Student: A tyrosine on a strand of the target stands out to me, with the binder lying against both its backbone and its ring. The target is a DUF3219 domain-containing protein from Marinococcus, and the binder is an 81-residue minibinder.

Target: MIYIDSRAFQEETLRRYDRTEEGKQLVEFTFLVTHEEYHDVTVLLYENDFNVQVGESEPFQAEILQYSTDTVNLYEPGSRSRYTLALIEKLTEEPQLFG

Starting binder: QPPPPPEGVEILSWRAKKKGGLYELQVRFKKRGRYYTSYYEVDPKRRTLEGRKLKDKPPHFFPPFPEIREAVEEIIEDYEQ

Backbone model:
């Protein structure tokens, strides 16, 4: 089970979960998205700045390194699409508040 | 009916360019008042779409947008001619 901003995703395949040469966490996995789910999944992933937790491991803040989908039209009822996401750890980009 | 896009996102245009057996899909969009260009690789034979982070141009949206679906359908039609 992989969590992105508290939304649970059941991975079909966990392709990679380790560190890059630069020491950044990297997770790559596949999962299915249904017609009923695709809007919420798009809204979630569109921010491209999210908290990722793989199982019970330490969470990390991530952005999309790469993704792939099939070309199935998810607007069709009963459809489902296979997504592959590679998510990579990122540094905090917001400035600190002075107080 | 397709659900509404995420708030503050507007797809402005797209262009597709055939590159061997693959297509490069370029999408211009506006997100929260800022303008961006994202690039995708479409494989019409495998029927896949890929987005990746490029230097300072992250892959900001996912394919369920109507404009992206239209682009992918036109690419597949061009390939199958």
């Amino acid at each position: 089970m992989i969590y992105i901003d508290s939304r649970a995703f059941q991975e079909e395949t966990l392709r990679r979960y380790d560190r890059t040469e630069e020491g950044k966490q990297l997770v790559e996995f596949t999962f299915l998205v249904t017609h009923e789910e695709y809007h919420d999944v798009t809204v979630l992933l569109y921010e491209n700045d999210f908290n990722v937790q793989v199982g019970e491991s330490e969470p990390f803040q991530a952005e999309i390194l790469q993704y792939s989908t099939d070309t199935v039209n998810l607007y069709e009822p009963g459809s489902r699409s296979r997504y592959t996401l590679a998510l990579i750890e990122k540094l905090t980009e917001e400035p600190q508040l002075f107080g | 009916q397709p659900p509404p896009p995420p708030e503050g996102v507007e797809i402005l245009s797209w262009r597709a360019k055939k590159k061997g057996g693959l297509y490069e899909l370029q999408v211009r969009f506006k997100k929260r008042g800022r303008y961006y260009t994202s690039y995708y690789e479409v494989d019409p034979k495998r029927r896949t779409l890929e987005g990746r982070k490029l230097k300072d141009k992250p892959p900001h949206f996912f394919p369920p947008f109507p404009e992206i679906r239209e682009a992918v359908e036109e690419i597949i039609e061009d390939y199958e001619q």

Tutor: That is target Tyr67. The site includes its strand, a loop running from Thr71 to Tyr75, and a helical face bearing Tyr38, His39, Thr42 and Tyr46. Every structure and every effect on binding here is a computational judgment, not a measurement.

Student: The start is the current lead, then. Binder Pro66, in the first helix, rests on target Tyr75. Is P66F predicted to bind more poorly?

Tutor: No, comparably, so the lead stays. Phe66 rests on the same tyrosine, and its larger ring apparently adds little.

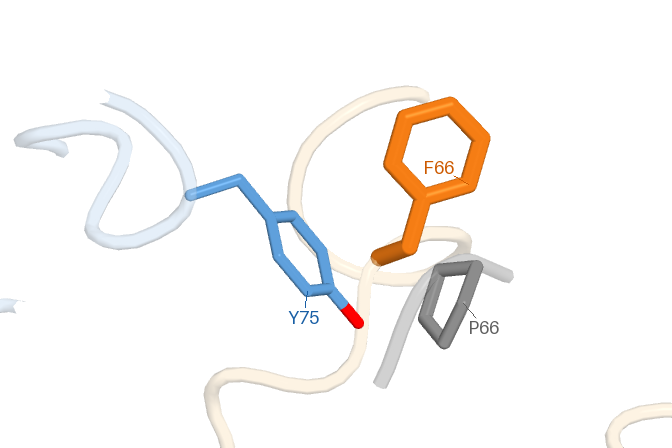
P66F beside target Tyr75, with the old side chain gray, the new one orange and target residues blue. Dashes in these pictures mark polar contacts in a single prediction; the discussion ignores those that don't recur across predictions.

Student: Binder Leu49, in the fourth strand, pairs backbone to backbone with target Thr69. Which way does L49K move predicted binding?

Tutor: Sharply downward, and the design is dropped. No reliable pose emerges, so there are no new contacts to read. Lysine has the same backbone groups, so perhaps its charge unsettles the strand's packing.

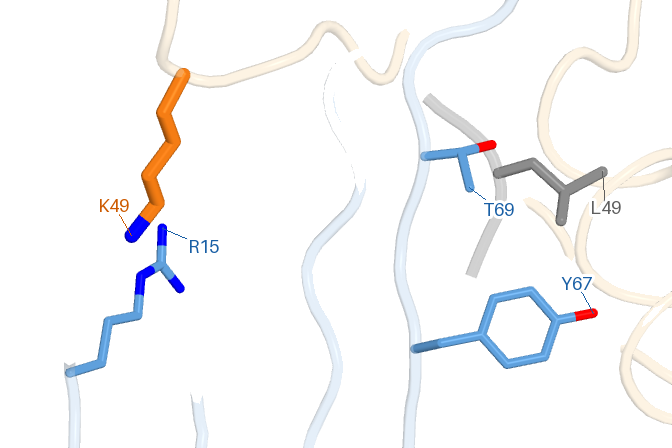
L49K laid onto the earlier pose, near target Arg15, Tyr67 and Thr69.

Student: Binder Tyr40, in the third strand, touches target Tyr67, while loop residue Phe62 meets target Leu45, Ile64 and Tyr67. Would Y40R with F62K hurt the grip?

Tutor: Yes, predicted binding weakens, and neither is kept. The binder docks differently, with Arg40 finding no lasting partner and Lys62 lying on target Tyr38. Charges probably suit this largely nonpolar patch poorly, though either swap could be responsible.

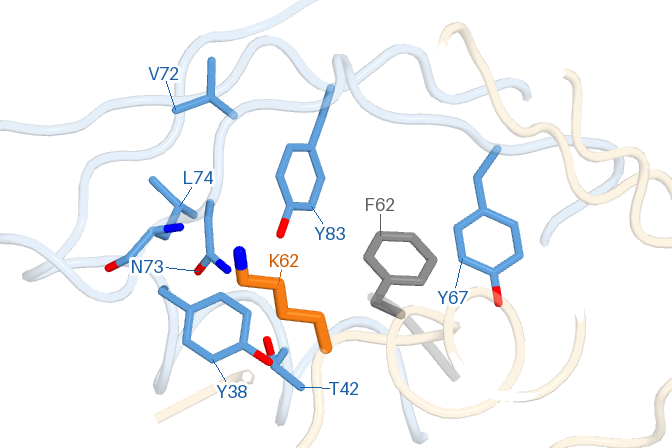
F62K with target residues including Tyr38, Thr42 and Tyr67.

Student: In the same binder loop, Pro64 touches target Tyr38 and hydrogen-bonds through its backbone to target Tyr75. Does binding survive P64H intact?

Tutor: Yes, it is predicted to be about level, and the lead stands. His64 keeps those contacts, reaches target Leu74 and hydrogen-bonds to target Tyr83. Binder Pro6 loses target Val43 and binder Tyr40 loses target Tyr67, which may offset the gain.

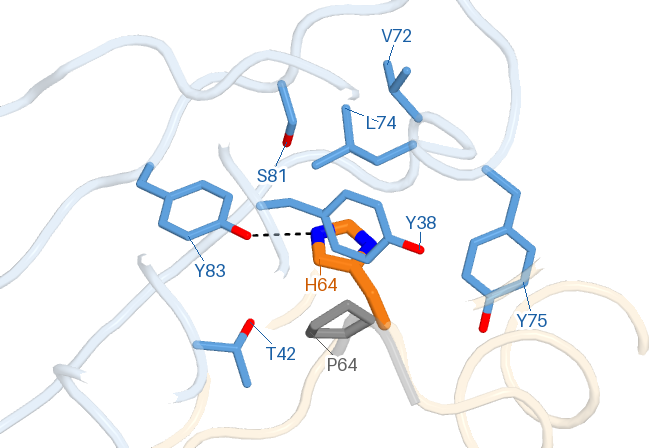
P64H among target residues including Tyr38, Leu74, Tyr75 and Tyr83.

Student: Binder Arg52, just past the fourth strand, leans on target Gln66. Following R52I, how does the design compare with the current lead?

Tutor: It is expected to bind comparably, so Arg52 stays. Ile52 has no persistent partner, while binder Phe61 picks up target Ile64. The arginine's contact seems dispensable.

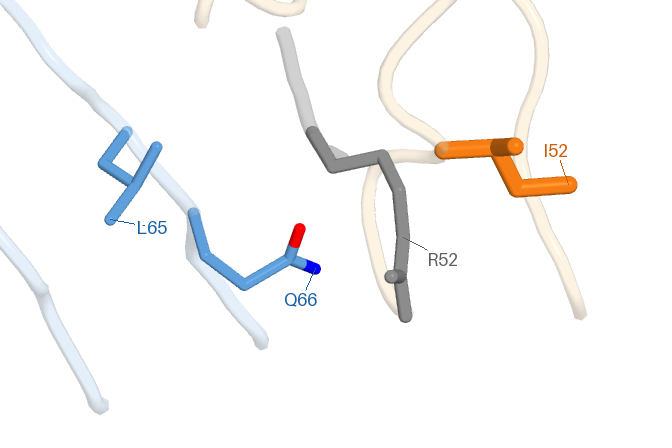
R52I near target Leu65 and Gln66.

Student: Pro6, in the binder's N-terminal loop, sits on target Thr42 and Val43. Binder Phe65, in the first helix, grazes target Thr42 and Tyr75. Will P6I with F65Y engage the target more strongly?

Tutor: Yes, in the prediction, and this becomes the current lead. Ile6 lies against target Tyr46, while Tyr65 only brushes target Tyr75. A branched hydrocarbon on an aromatic ring is a plausible gain, but the credit belongs to the pair.

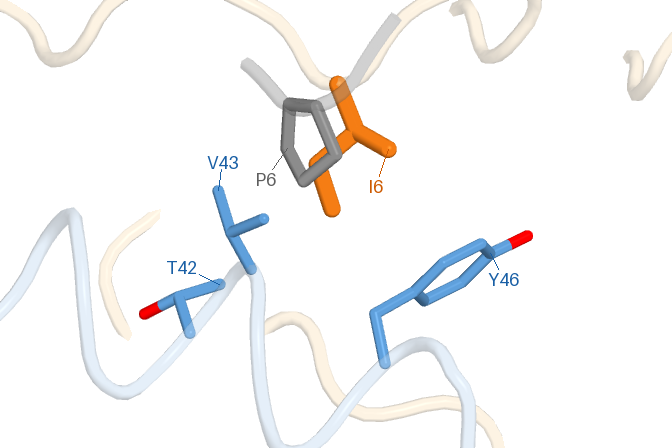
P6I beside target Thr42, Val43 and Tyr46.

Student: Binder Glu50, in the fourth strand, hydrogen-bonds to target Gln66. Loop residue Phe61 now nestles among target Thr42, Leu45, Tyr67 and Tyr83. Does E50I with F61S bind more poorly?

Tutor: Yes, it is predicted to, and both are discarded. Ile50 touches target Gln66 and Ser68 without the hydrogen bond, and Ser61 merely skims target Tyr46. Neighboring loop contacts also go. I suspect the missing ring, although the swaps are not separated.

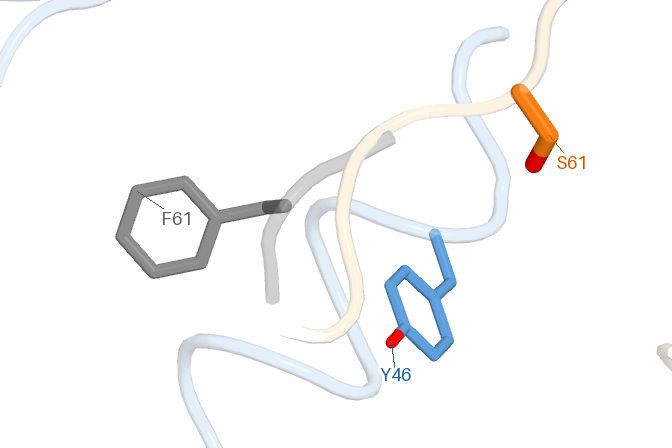
F61S near target Tyr46, with the old binder laid onto the new pose.

Student: Binder Thr48, in the fourth strand, lightly touches target Ser68 through Thr71, and helix residue Glu73 grazes target Asn73. In which direction does T48N with E73I send binding?

Tutor: Downward, by prediction, so neither stays. Asn48 still skims target Ser68 through Asp70, and Ile73 holds nothing consistently. Such faint contacts explain little, but asparagine generally favors strands less than threonine does.

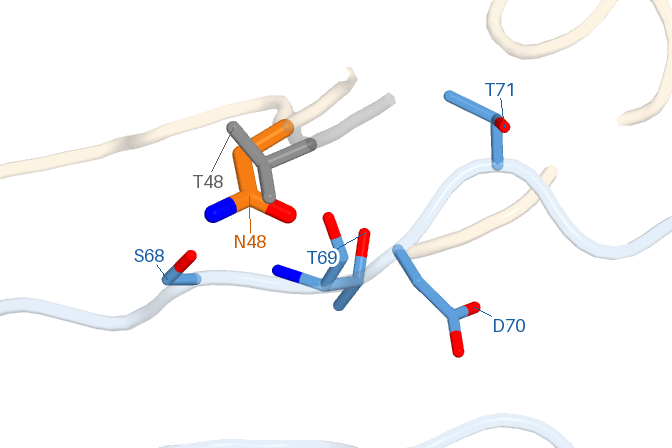
T48N alongside target Ser68, Thr69, Asp70 and Thr71.

Student: Binder loop residue Pro63 lies against target Tyr67 and Thr69. Would P63L loosen the hold?

Tutor: Yes, modelled binding is weaker, and proline stays. Leu63 finds no regular contact, binder Phe61 loses target Thr42, and binder Pro59 loses target Ile64. The rigid proline may shape the loop for its neighbors.

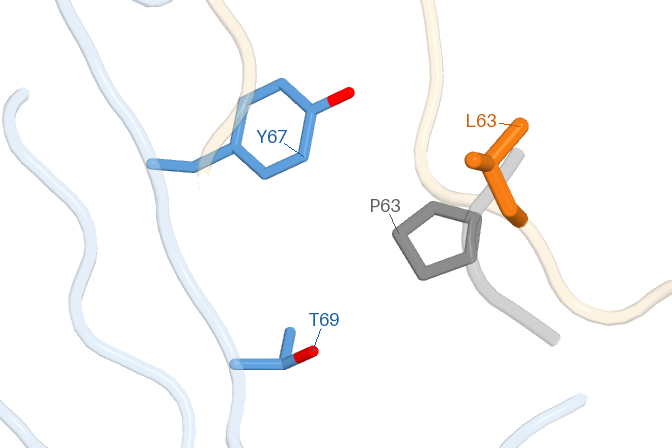
P63L beside target Tyr67 and Thr69.

Student: Binder Glu7, in the N-terminal loop, has no stable partner, and binder Pro66 still rests on target Tyr75. Does binding come through E7P with P66N intact?

Tutor: Yes, and it is predicted to improve, making this the current lead. Asn66 touches target Tyr38, Leu74 and Tyr75 and hydrogen-bonds to the Leu74 backbone. Pro7 stays clear, but binder Pro5 settles onto target Tyr38, His39 and Thr42 as Pro3 and Pro4 give up contacts. The new bond, a stiffer N-terminal loop or both could be helping.

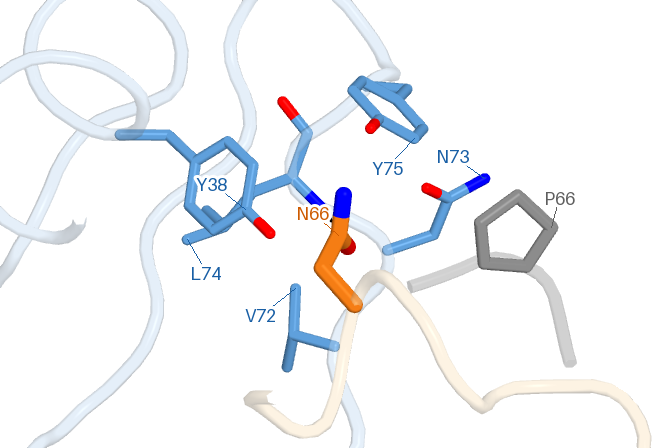
P66N near target Tyr38, Leu74 and Tyr75, with the old binder laid onto the new pose.

Student: Besides that Asn66, the binder's helix carries Arg69, hydrogen-bonded to target Asn73. How does N66D with R69K compare with the current lead?

Tutor: Its predicted binding is far worse, and it is set aside. The pose shifts, Lys69 has no steady partner, and binder Pro5 loses its contacts. Asp66 bonds to target Tyr38 and Tyr75 instead of the Leu74 backbone. Aspartate lacks asparagine's hydrogen-bond donor and lysine lacks arginine's forked tip, so either change might matter.

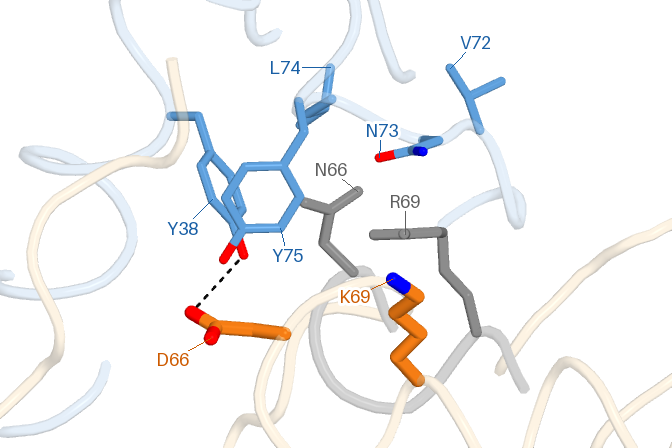
N66D and R69K with target residues including Tyr38, Asn73, Leu74 and Tyr75.

Student: Binder Gly51, in the fourth strand, makes backbone hydrogen bonds to target Gln66 and Tyr67. Helix residue Glu67 bonds to target Tyr38 and Tyr75. Will G51Q with E67V bind more strongly?

Tutor: No, much less strongly in the model, so the lead holds. Gln51 keeps the pairing with target Tyr67 but loses the bond to Gln66. Val67 cannot bond to the tyrosine hydroxyls, and binder Pro5 comes away. Crowding at the strand and lost polar contacts are both plausible causes.

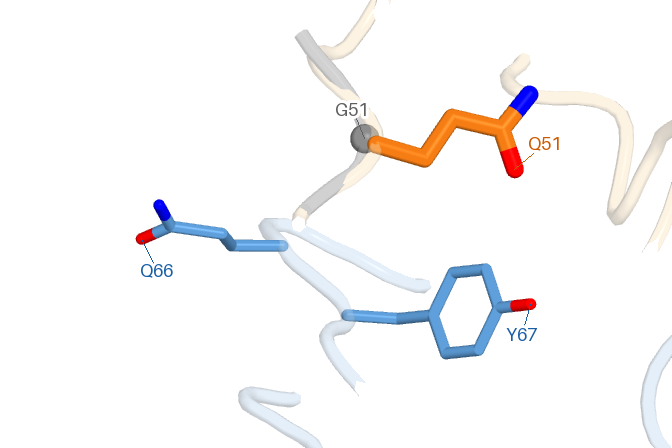
G51Q beside target Gln66 and Tyr67.

Student: Binder Arg47, in the fourth strand, bonds through its backbone to target Thr71, and loop residue Phe62 now lies on target Tyr46. Is R47N with F62I the poorer binder?

Tutor: Yes, it is predicted to be much poorer, and is dropped. The pose moves and binder Pro5 loses its place. Asn47 retains only part of the bonding to target Thr71, and Ile62 just brushes target Tyr46 and Tyr67. The ring may matter at position 62, but both replacements of it come with another swap.

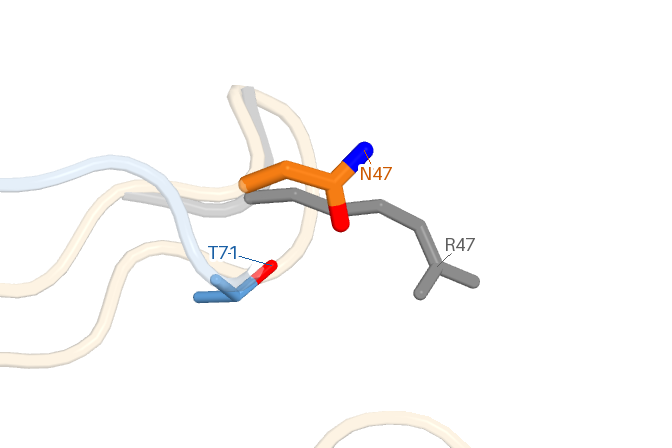
R47N next to target Thr71.

Student: Binder Tyr65 now touches target Thr71 and Val72 and hydrogen-bonds to the Thr71 backbone. Binder Asn66 bonds to the backbone of target Leu74. Where do Y65F and N66P, restoring the starting residues, take binding?

Tutor: Steeply down, the prediction says, so both are rejected. Phe65 makes a backbone bond to target Tyr75 and Pro66 rests on that residue. Neither side chain can bond to the target loop's backbone, a likely reason for the loss. Ile6 and Pro7 remain, so they seem insufficient by themselves.

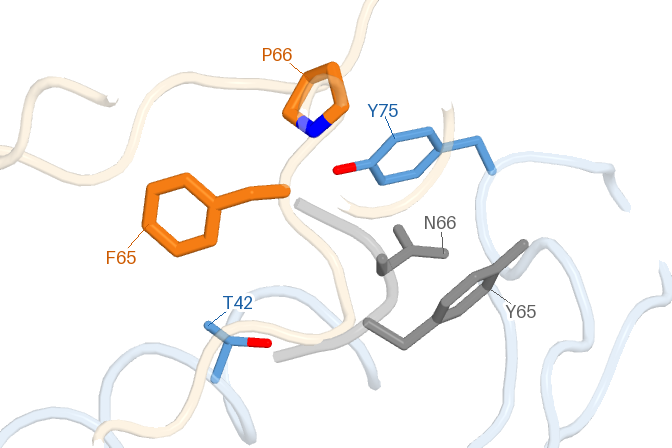
Y65F and N66P near target Thr42 and Tyr75, with the old binder laid onto the new pose.

Student: Binder Thr48 still only skims target Ser68 through Thr71. Would T48I hurt the grip?

Tutor: No, it is predicted to improve it, and this is now the current lead. Ile48 skims the same residues, and binder Glu50 even loses its bond to target Gln66, so contacts do not explain the gain. Isoleucine may steady the strand, which would also fit the poorer result of the design containing Asn48.

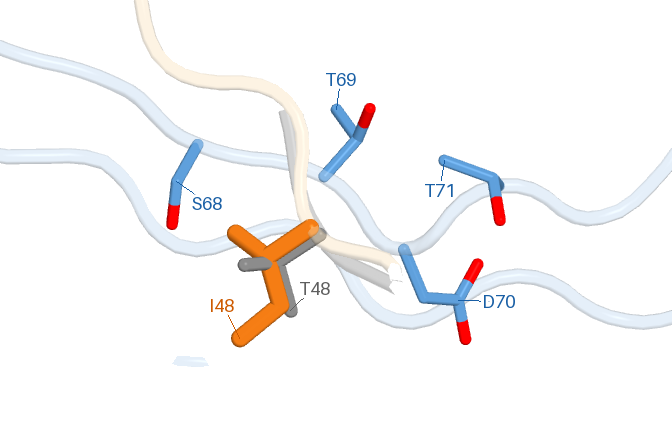
T48I alongside target Ser68, Thr69, Asp70 and Thr71.

Student: Binder Phe61 sits among target Thr42, Leu45, Ile64, Tyr67 and Tyr83. Does binding survive F61V?

Tutor: No, predicted binding weakens greatly, and phenylalanine stays. Val61 leaves that pocket for target Asn48, and binder Pro5 is displaced. This swap comes alone and agrees with the Ser61 design, suggesting that the pocket needs a large nonpolar side chain.

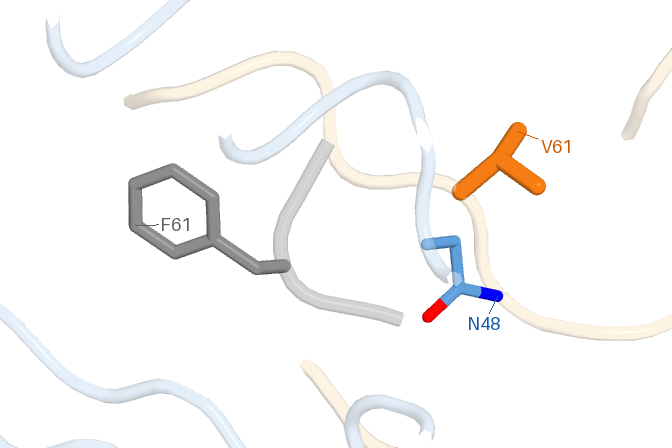
F61V near target Asn48, with the old binder laid onto the new pose.

Student: Binder Arg69 lies against target Asn73 and hydrogen-bonds to it. How does R69V measure up against the current lead?

Tutor: It is expected to bind far worse and is not kept. Val69 touches target Asn73 and Tyr75 without the bond, and the binder's N-terminal prolines rearrange. Lys69 also fails to hold that bond, so arginine's reach and bonding geometry probably count.

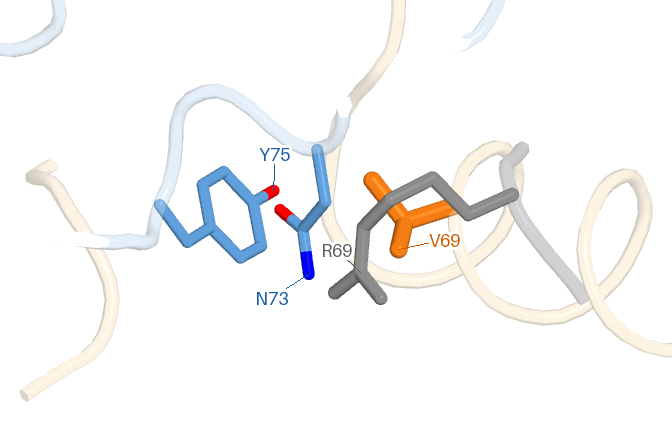
R69V beside target Asn73 and Tyr75.

Student: Binder Ile6 rests on target Val43 and Tyr46. Will I6M let the binder engage more strongly?

Tutor: No, less strongly by prediction, so isoleucine stays. Met6 touches target Thr42 instead, and binder Pro5 loses target Tyr38, His39 and Thr42. Flexible methionine may position the loop less well than branched isoleucine.

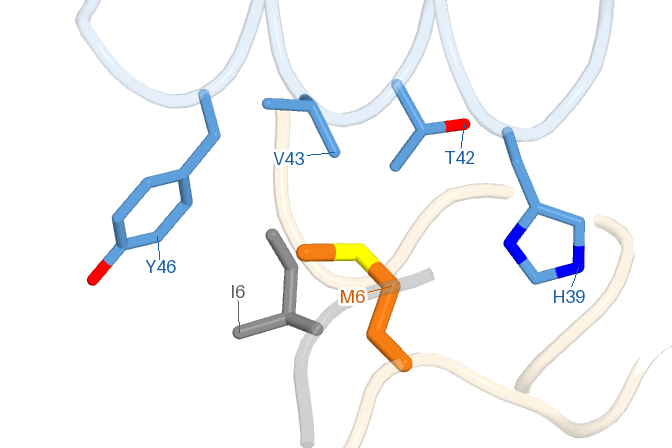
I6M with target His39, Thr42, Val43 and Tyr46.

Student: Which design comes out best overall?

Tutor: The one carrying P6I, E7P, T48I, F65Y and P66N. It is predicted to bind far better than the start, with a confidently modelled interface.

Final binder: QPPPPIPGVEILSWRAKKKGGLYELQVRFKKRGRYYTSYYEVDPKRRILEGRKLKDKPPHFFPPYNEIREAVEEIIEDYEQ

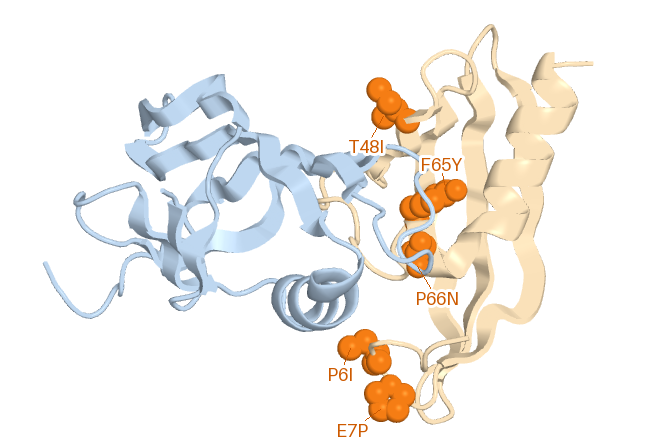
The final complex, with the target pale blue, the binder pale orange and side chains that differ from the start as orange spheres.

Student: So what does this target want from a binder?

Tutor: The predictions favor a strand whose backbone, at binder positions 47, 49 and 51, pairs with target Thr71, Thr69 and Tyr67, with nonpolar Ile48 and Leu49 along it. They favor a large ring, binder Phe61, in the pocket beside target Tyr67, supported by rigid Pro63 and perhaps Phe62.

At the target's loop they favor hydrogen-bonding side chains: binder Tyr65 and Asn66 for the backbone of target Thr71 and Leu74, binder Arg69 for target Asn73, and binder Glu67 for target Tyr38 and Tyr75. On the target's helical face they favor compact nonpolar residues, binder Pro5 and Ile6.

They argue against lysine at binder position 49, small residues at 61, leucine at 63, valine at 69 and methionine at 6. Charges at 40 and 62, and changes at 47, 51 and 67, look risky too, though that evidence comes only from paired swaps.